# Side-chain swaps in a minibinder for an AraC/XylS-type protein

The target was an HTH araC/xylS-type domain-containing protein from Eisenbergiella tayi.

Target sequence: MYIRFTHLTQIFVNPTPGASFLLKGLLLQILSALSDKNLYDNIPINIGTENEARLFDKISELIVAENGRITRSELSARLQYDGSYLNHIVKKYSGLNLFGYSSVICMKEAKRLLRETELSIAEVAEKLNFTNRTHFYKLFEKHCSMTPKQYRRSLGKV

Starting binder: GLEEFIKALKEFKQLLQKKKKEDDKIPELRVLAFMALFSLRKLKDNPGDKELLAKVENDMIDIAEDMKEIKDKEIKKAFKEVYKAYKEYKNQ

Predicted complex (target, then binder):
């Protein structure tokens, strides 16, 4: 939607030899979208959702870079988007709210550290910026249905 | 190879998105499938990147662990195809 509106404005300001065909195509898409919500839902072009998909990719990259240890307000400040909107995008594309999505990524990194390093459980929690080890243990047990120590032991039998 | 693995993973991800909330692990599996696919798209642009390959291997381990709790036969069949394609790609 934003791209369509901006493109129409540019055509009126900077006309080109092909402007008539481009204008007719853009107007048809806009009129179709405005006149029939059900028909719009069946249109295969997802220009607006392409921008949302790029935003979700940016959100995901930041959360991964921080090992799931980034707050809604920090994401909001860095991306310059409303935190509720960011949460909506994450929910739309992942099926989880922002906290749930970040927790999956954090516990994925915790499991990787338990698999690939000899760090103590306390060192893993510290590396993931948990100031409260009890919180790390509770989150891990909720996510994995076992303690971090039990998880590491299960790898040794493989 | 890589194209077959990407295709299988896309189909698995699409199937997970169609499923209603019947299993507590399905939302987590959606996240893990997205992460693996994201890494594979980067591998398409950077073939042989060992760090990306290691990330994909860890994604597959995490998915396989969650799949132990999945009872849905259609999801199991789709994952079997993902795992087959992954093993073939890894052995190239």
């Amino acid at each position: 939607m934003y791209i369509r509106f901006t493109h129409l404005t540019q055509i009126f300001v900077n006309p080109t030899p092909g402007a008539s065909f481009l204008l007719k195509g853009l107007l048809l898409q806009i009129l179709s979208a405005l006149s029939d919500k059900n028909l719009y839902d069946n249109i295969p072009i997802n220009i607006g959702t392409e921008n949302e998909a790029r935003l979700f990719d940016k959100i995901s990259e930041l959360i991964v870079a921080e090992n799931g240890r980034i707050t809604r307000s920090e994401l909001s400040a860095r991306l310059q988007y409303d935190g509720s909107y960011l949460n909506h995008i994450v929910k739309k594309y992942s099926g989880l709210n922002l906290f749930g999505y970040s927790s999956v990524i954090c516990m994925k990194e915790a499991k990787r550290l338990l698999r690939e390093t000899e760090l103590s459980i306390a060192e893993v929690a510290e590396k993931l910026n948990f100031t409260n080890r009890t919180h790390f243990y509770k989150l891990f047990e909720k996510h994995c249905s076992m303690t971090p120590k039990q998880y590491r032991r299960s790898l040794g039998k493989v | 190879g890589l194209e077959e693995f990407i295709k299988a993973l896309k189909e698995f991800k699409q199937l997970l998105q169609k499923k209603k909330k019947e299993d507590d692990k399905i939302p987590e599996l959606r996240v893990l499938a997205f992460m693996a696919l994201f890494s594979l798209r980067k591998l398409k642009d950077n073939p042989g990147d060992k760090e990306l390959l290691a990330k994909v291997e860890n994604d597959m381990i995490d998915i396989a662990e969650d799949m132990k709790e999945i009872k849905d036969k259609e999801i199991k069949k789709a994952f079997k195809e993902v795992y087959k394609a992954y093993k073939e790609y890894k052995n190239q």

All structures and binding outcomes here were computed predictions, not measurements.

## Mutant 1

The swaps were Lys25 to Asn, Phe34 to Glu and Phe38 to Val. Binder loop residue Lys25 had hydrogen-bonded to the target's His143 backbone; in helix 2, Phe34 had rested on target Phe56 and Ser60, and Phe38 on Asp57 and Glu61.

Predicted binding fell sharply. No reliable pose emerged, and no single swap could be blamed, though Glu34 may have been repelled by the acidic patch.

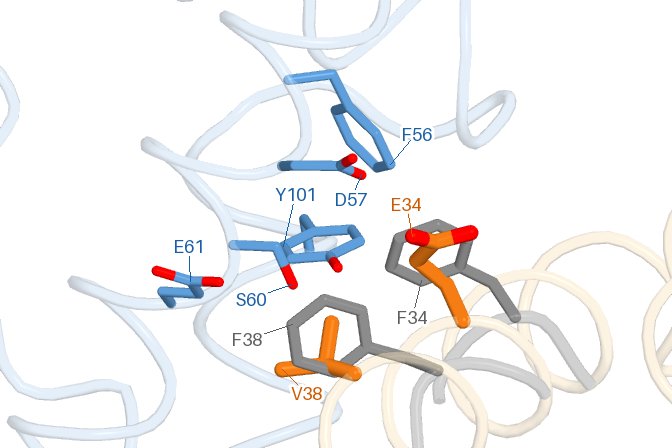
Phe34 to Glu and Phe38 to Val near Phe56, Asp57, Ser60 and Glu61, with old side chains gray, new ones orange and target residues blue. Only one of the repeated predictions is pictured each time, with dashes for its possible hydrogen bonds; the text counts only contacts that most of the models share.

## Mutant 2

Phe34 went to Gln, Phe38 to Ile and Asp62 to Ser. The phenylalanines had covered the target's Phe56 to Glu61 stretch, while Asp62, in helix 3, had formed salt bridges with target Lys108, Lys111 and Arg115.

Introducing these swaps raised predicted affinity, making this the incumbent. Gln34 kept its predecessor's packing and hydrogen-bonded to target Asp57, Ile38 lay against Ser60 and Glu61, and Ser62 touched Lys108. A neutral amide plausibly suited this partly polar surface, but no swap was isolated.

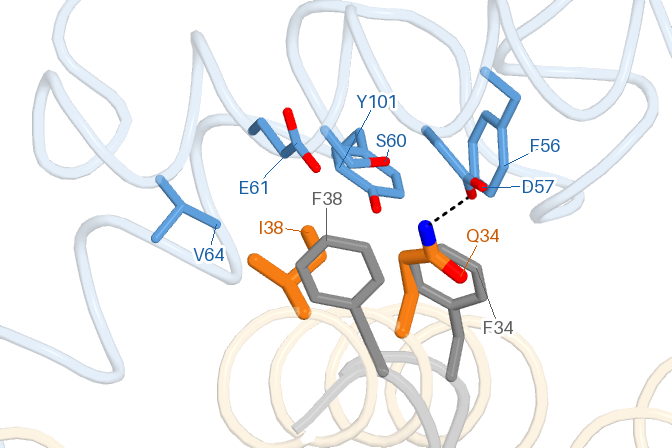
Phe34 to Gln and Phe38 to Ile beside target Phe56, Asp57, Ser60 and Glu61.

## Mutant 3

In helix 2, Glu28 and Arg30 both became Asp. Glu28 had leaned on target Val104; Arg30 had packed against target Ser94 and hydrogen-bonded to its backbone.

After these swaps, the binder was expected to bind more loosely. Asp28 still met Val104, but Asp30, perhaps too short, only grazed target Tyr93 and Ser94.

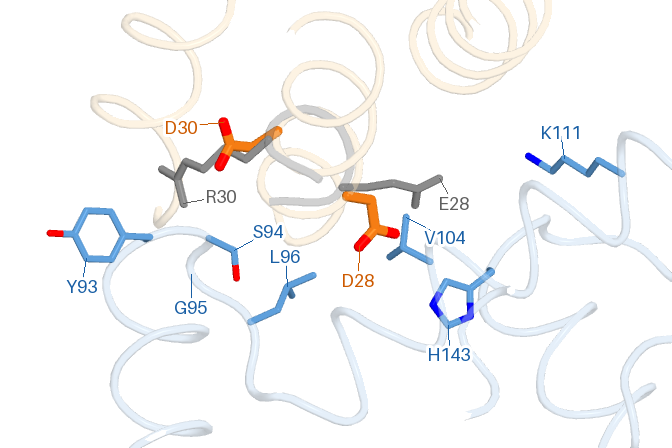
Glu28 to Asp and Arg30 to Asp near target Tyr93, Ser94 and Val104.

## Mutant 4

Arg30, the binder's contact with target Ser94, became Lys.

In the predictions, this variant performed worse than the incumbent. Lys30 still touched Ser94 but lost the backbone hydrogen bond, and binder Gln17 lost its bond to the target's Tyr93 backbone. Positive charge alone was apparently not enough.

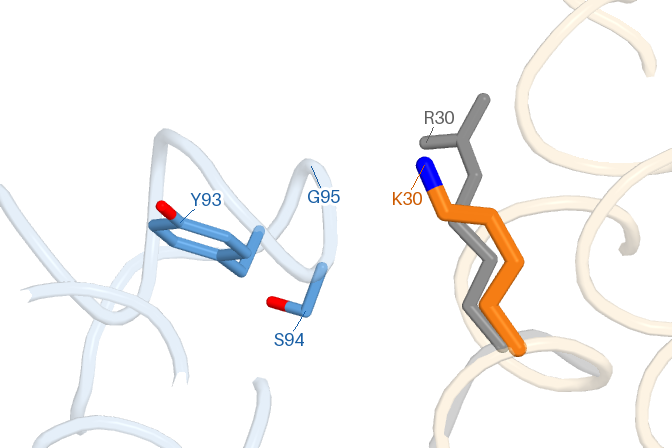
Arg30 to Lys beside target Tyr93, Ser94 and Gly95.

## Mutant 5

Asn58 in helix 3, which had packed against target Arg112 and hydrogen-bonded to Arg115, became Lys.

Computed binding was greatly reduced. Lys58 paired with target Glu116 but gave up the Arg115 bond and brought positive charge close to Arg112. Repulsion and the missing bond probably outweighed the new salt bridge.

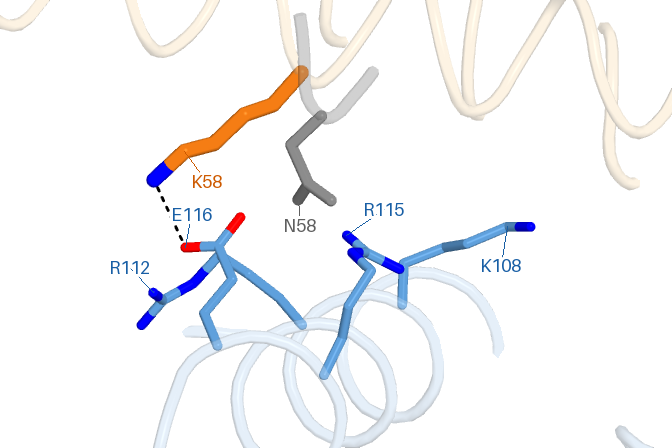
Asn58 to Lys among target Arg112, Arg115 and Glu116.

## Mutant 6

Glu65 in helix 3 became Phe. It had made a salt bridge with target Lys111 and a hydrogen bond with Tyr151.

Introducing Phe lowered predicted affinity. The ring lay against Tyr151, but that packing seemingly could not replace the carboxylate's polar interactions.

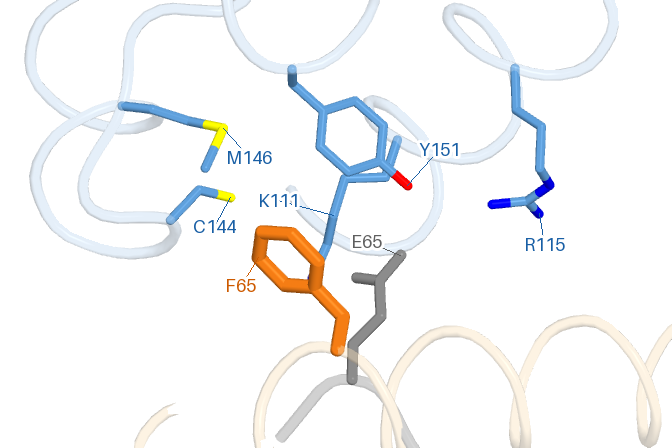
Glu65 to Phe near target Lys111 and Tyr151.

## Mutant 7

Asn58, the binder's partner for target Arg112 and Arg115, became Val.

After this swap, the binder was predicted to bind far more loosely. Val58 retained the Arg112 packing but could not hydrogen-bond to Arg115. Since both Lys and Val forfeited that bond, it probably mattered in itself.

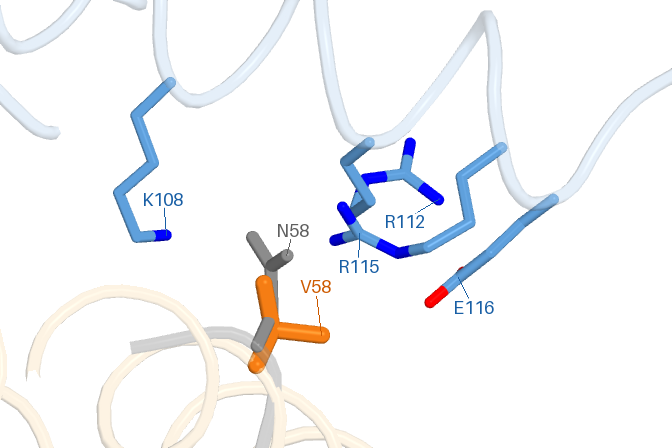
Asn58 to Val beside target Arg112 and Arg115.

## Mutant 8

Glu28, which had rested on target Val104 near the start of binder helix 2, became Pro.

This variant outperformed the incumbent in modelled binding and replaced it. Pro28 only brushed target Leu96 and Val104, but binder Leu32 now packed on Val104, and Glu65 on Tyr151. Proline is often comfortable in a helix's first turn and may have helped seat this one.

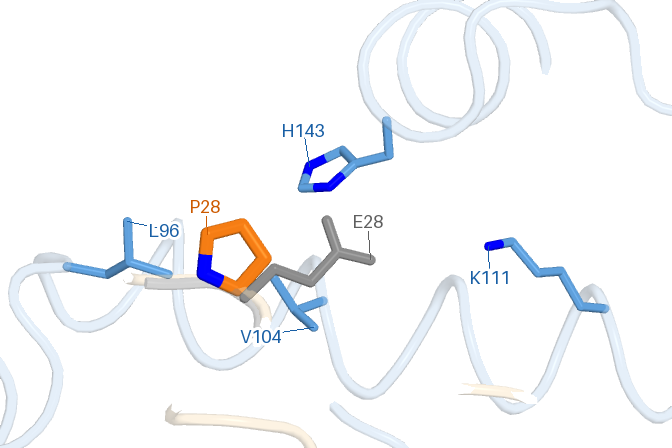
Glu28 to Pro near target Leu96 and Val104.

## Mutant 9

Val31 in helix 2 became Ala. It had nestled against target Tyr101, Val104 and Ile105.

Predicted binding dropped steeply. Ala31 reached only Tyr101, and binder Gln17 lost its bond to target Tyr93. With these neighbors, the smaller side chain probably left the hydrophobic patch underfilled.

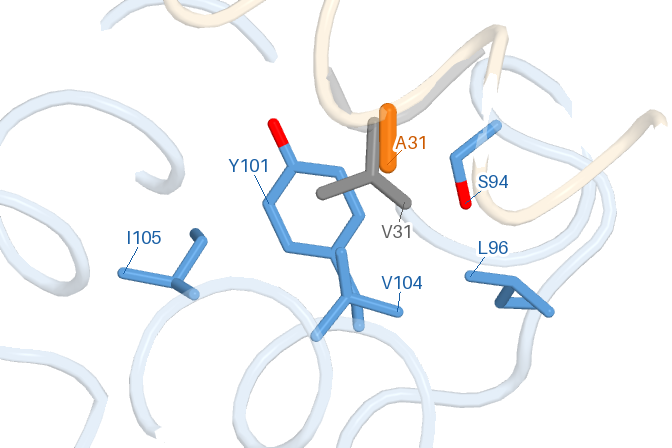
Val31 to Ala facing target Tyr101, Val104 and Ile105.

## Mutant 10

Pro28 returned to Glu, and Arg30 became Met. Pro28 had skimmed target Leu96 and Val104, while Arg30 had bonded to the Ser94 backbone.

Introducing the pair lowered computed affinity. Glu28 touched target Val104, and Met30 touched Ser94 without a hydrogen bond. Undoing the favorable proline could have accounted for the decline, leaving Met's effect unknown.

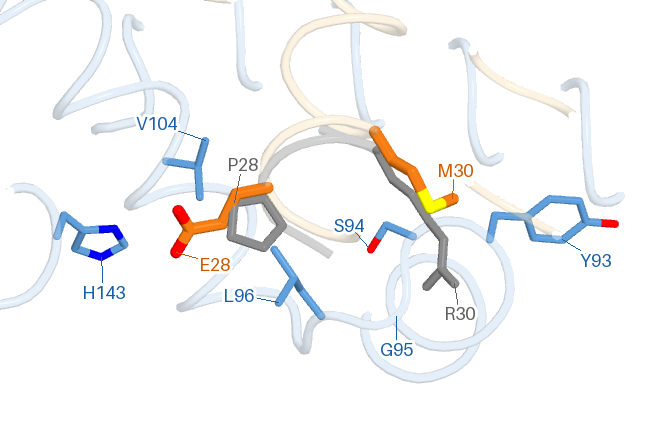
Pro28 to Glu and Arg30 to Met near target Ser94, Leu96 and Val104.

## Mutant 11

Arg30 became Lys, and Glu65 became Ile. Arg30 had engaged target Ser94, and Glu65 had held Lys111 and Tyr151.

After both swaps, much looser binding was expected. Lys30 merely packed on Ser94, while Ile65 scarcely reached target Arg115 and Tyr151. Both probably contributed, since Lys30 and a nonpolar residue at 65 had each been unfavorable alone.

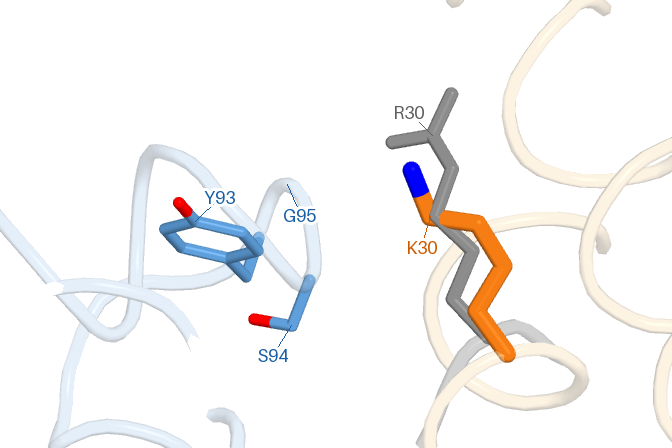
Arg30 to Lys next to target Tyr93, Ser94 and Gly95.

## Mutant 12

Ser62, which had sat against target Lys108, became Tyr.

This variant was predicted to perform far worse than the incumbent. Tyr62 packed on target Lys108 and Lys111 and hydrogen-bonded to Arg115 and the Arg112 backbone. However, binder Glu65 lost target Tyr151, and Leu32 lost Val104, suggesting that the bulky ring displaced more valuable contacts.

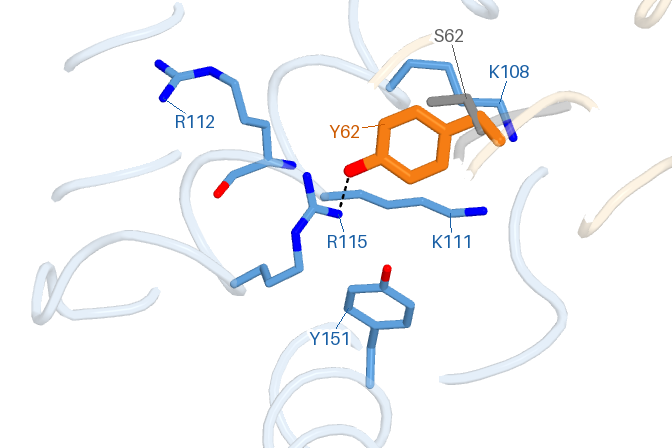
Ser62 to Tyr among target Lys108, Lys111, Arg112 and Arg115.

## Mutant 13

Gln17 in helix 1, hydrogen-bonded to the target's Tyr93 backbone, became Arg.

Predicted binding was essentially unchanged, and the incumbent stayed. Arg17 packed against Tyr93 instead, so the bond appeared replaceable, and its loss was a doubtful explanation for earlier declines.

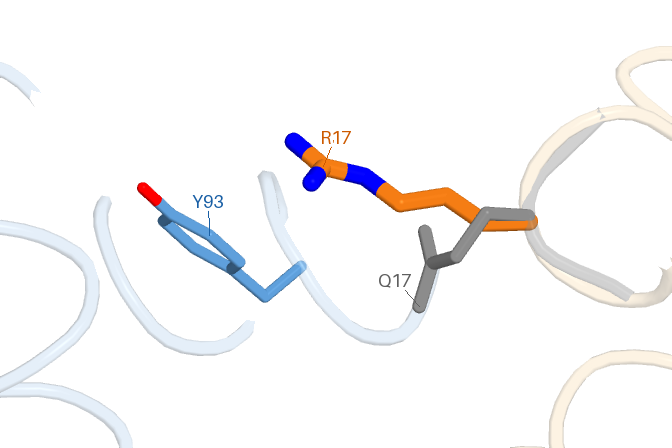
Gln17 to Arg beside target Tyr93, with the old binder laid onto the new pose.

## Mutant 14

Arg30, still packing and hydrogen-bonding at target Ser94, became Ile.

Introducing Ile raised predicted affinity, giving a new incumbent. Ile30 kept only the packing, but binder Lys20 gained a hydrogen bond to the target's Lys92 backbone, and both Lys20 and Pro27 met target Gly95. Arginine's bond was thus dispensable. A compact, branched side chain may have let the target's loop approach more closely than Lys had allowed.

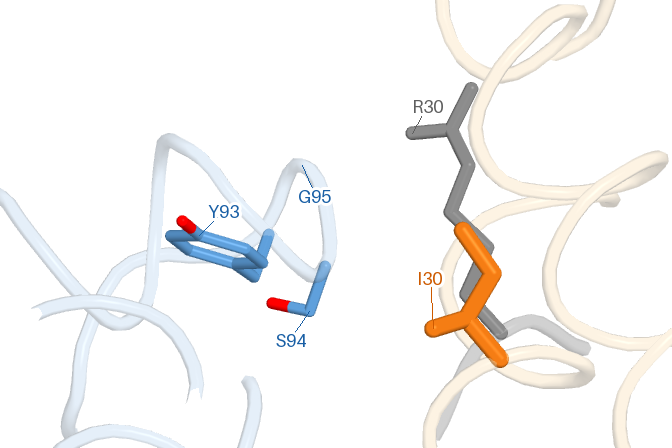
Arg30 to Ile beside target Tyr93, Ser94 and Gly95.

## Mutant 15

Arg41 in helix 2, salt-bridged to target Asp57, became Gln.

After the swap, the binder was expected to bind about as before, and the incumbent remained. Gln41 found no lasting partner, suggesting that the bridge had contributed little.

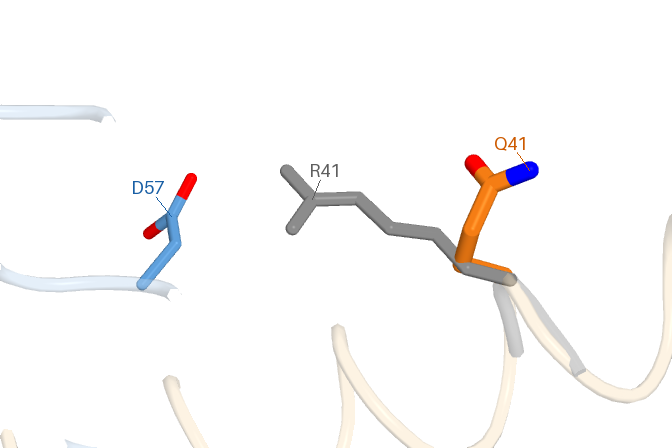
Arg41 to Gln near target Asp57.

## Mutant 16

Val31 and Met35 in helix 2 both became Ala. Val31 had contacted target Tyr101, Val104 and Ile105, and Met35 had covered Val64, Ile105 and Lys108.

This variant beat the incumbent in predicted binding and was carried forward. Ala31 touched Tyr101 and Val104, while Ala35 only skimmed Met35's former partners. Binder Ile38 gained target Val64, and Lys42 formed a salt bridge with target Glu61. Shrinking both residues may have let the helix settle closer, which shrinking Val31 alone had not achieved. However, Ile30 had also arrived since mutant 9, and Ala35 was never tested alone.

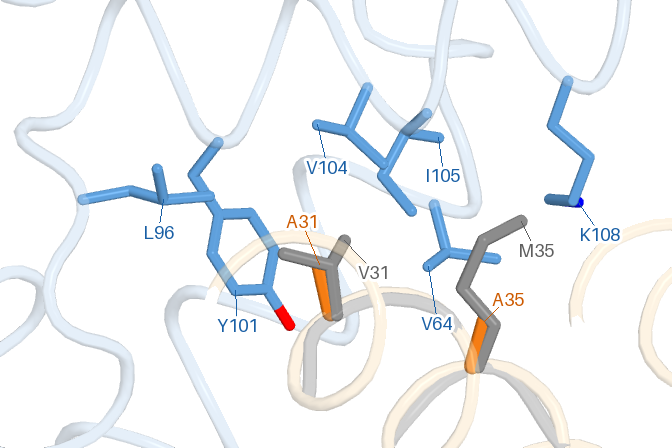
Val31 to Ala and Met35 to Ala facing target Val64, Tyr101, Val104, Ile105 and Lys108.

## What the predictions favored

Mutant 16 was the best design, with a confidently modelled interface and far better predicted binding than the start. It carried Pro28, Ile30, Ala31, Gln34, Ala35, Ile38 and Ser62.

Final binder: GLEEFIKALKEFKQLLQKKKKEDDKIPPLIALAQAALISLRKLKDNPGDKELLAKVENDMISIAEDMKEIKDKEIKKAFKEVYKAYKEYKNQ

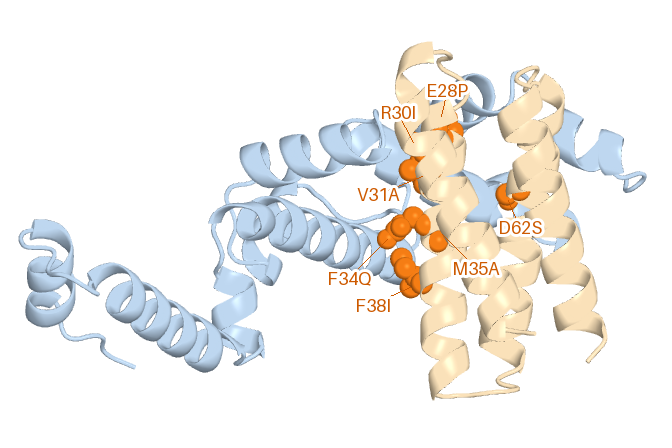
The final complex, with the target pale blue, the binder pale orange and side chains changed from the start as orange spheres.

Along binder helix 2, the predictions favored compact nonpolar residues: Pro28, Ala31 and Leu32 around target Val104, and Ile30 against Ser94. Ala31 was favorable only in a design that also had Ala35 and Ile30. Gln34 and Ile38, adopted together with Ser62, offered an amide and an aliphatic group to the target's Phe56 to Val64 stretch.

Along helix 3, the target's basic face favored a neutral hydrogen-bonding Asn58 for Arg115, a small residue at 62, and an acidic Glu65 for Lys111 and Tyr151. Binder positions 17 and 41 tolerated the swaps tried. The predictions argued against Lys at 30, positive or nonpolar side chains at 58, a bulky ring at 62 and hydrophobic replacements at 65.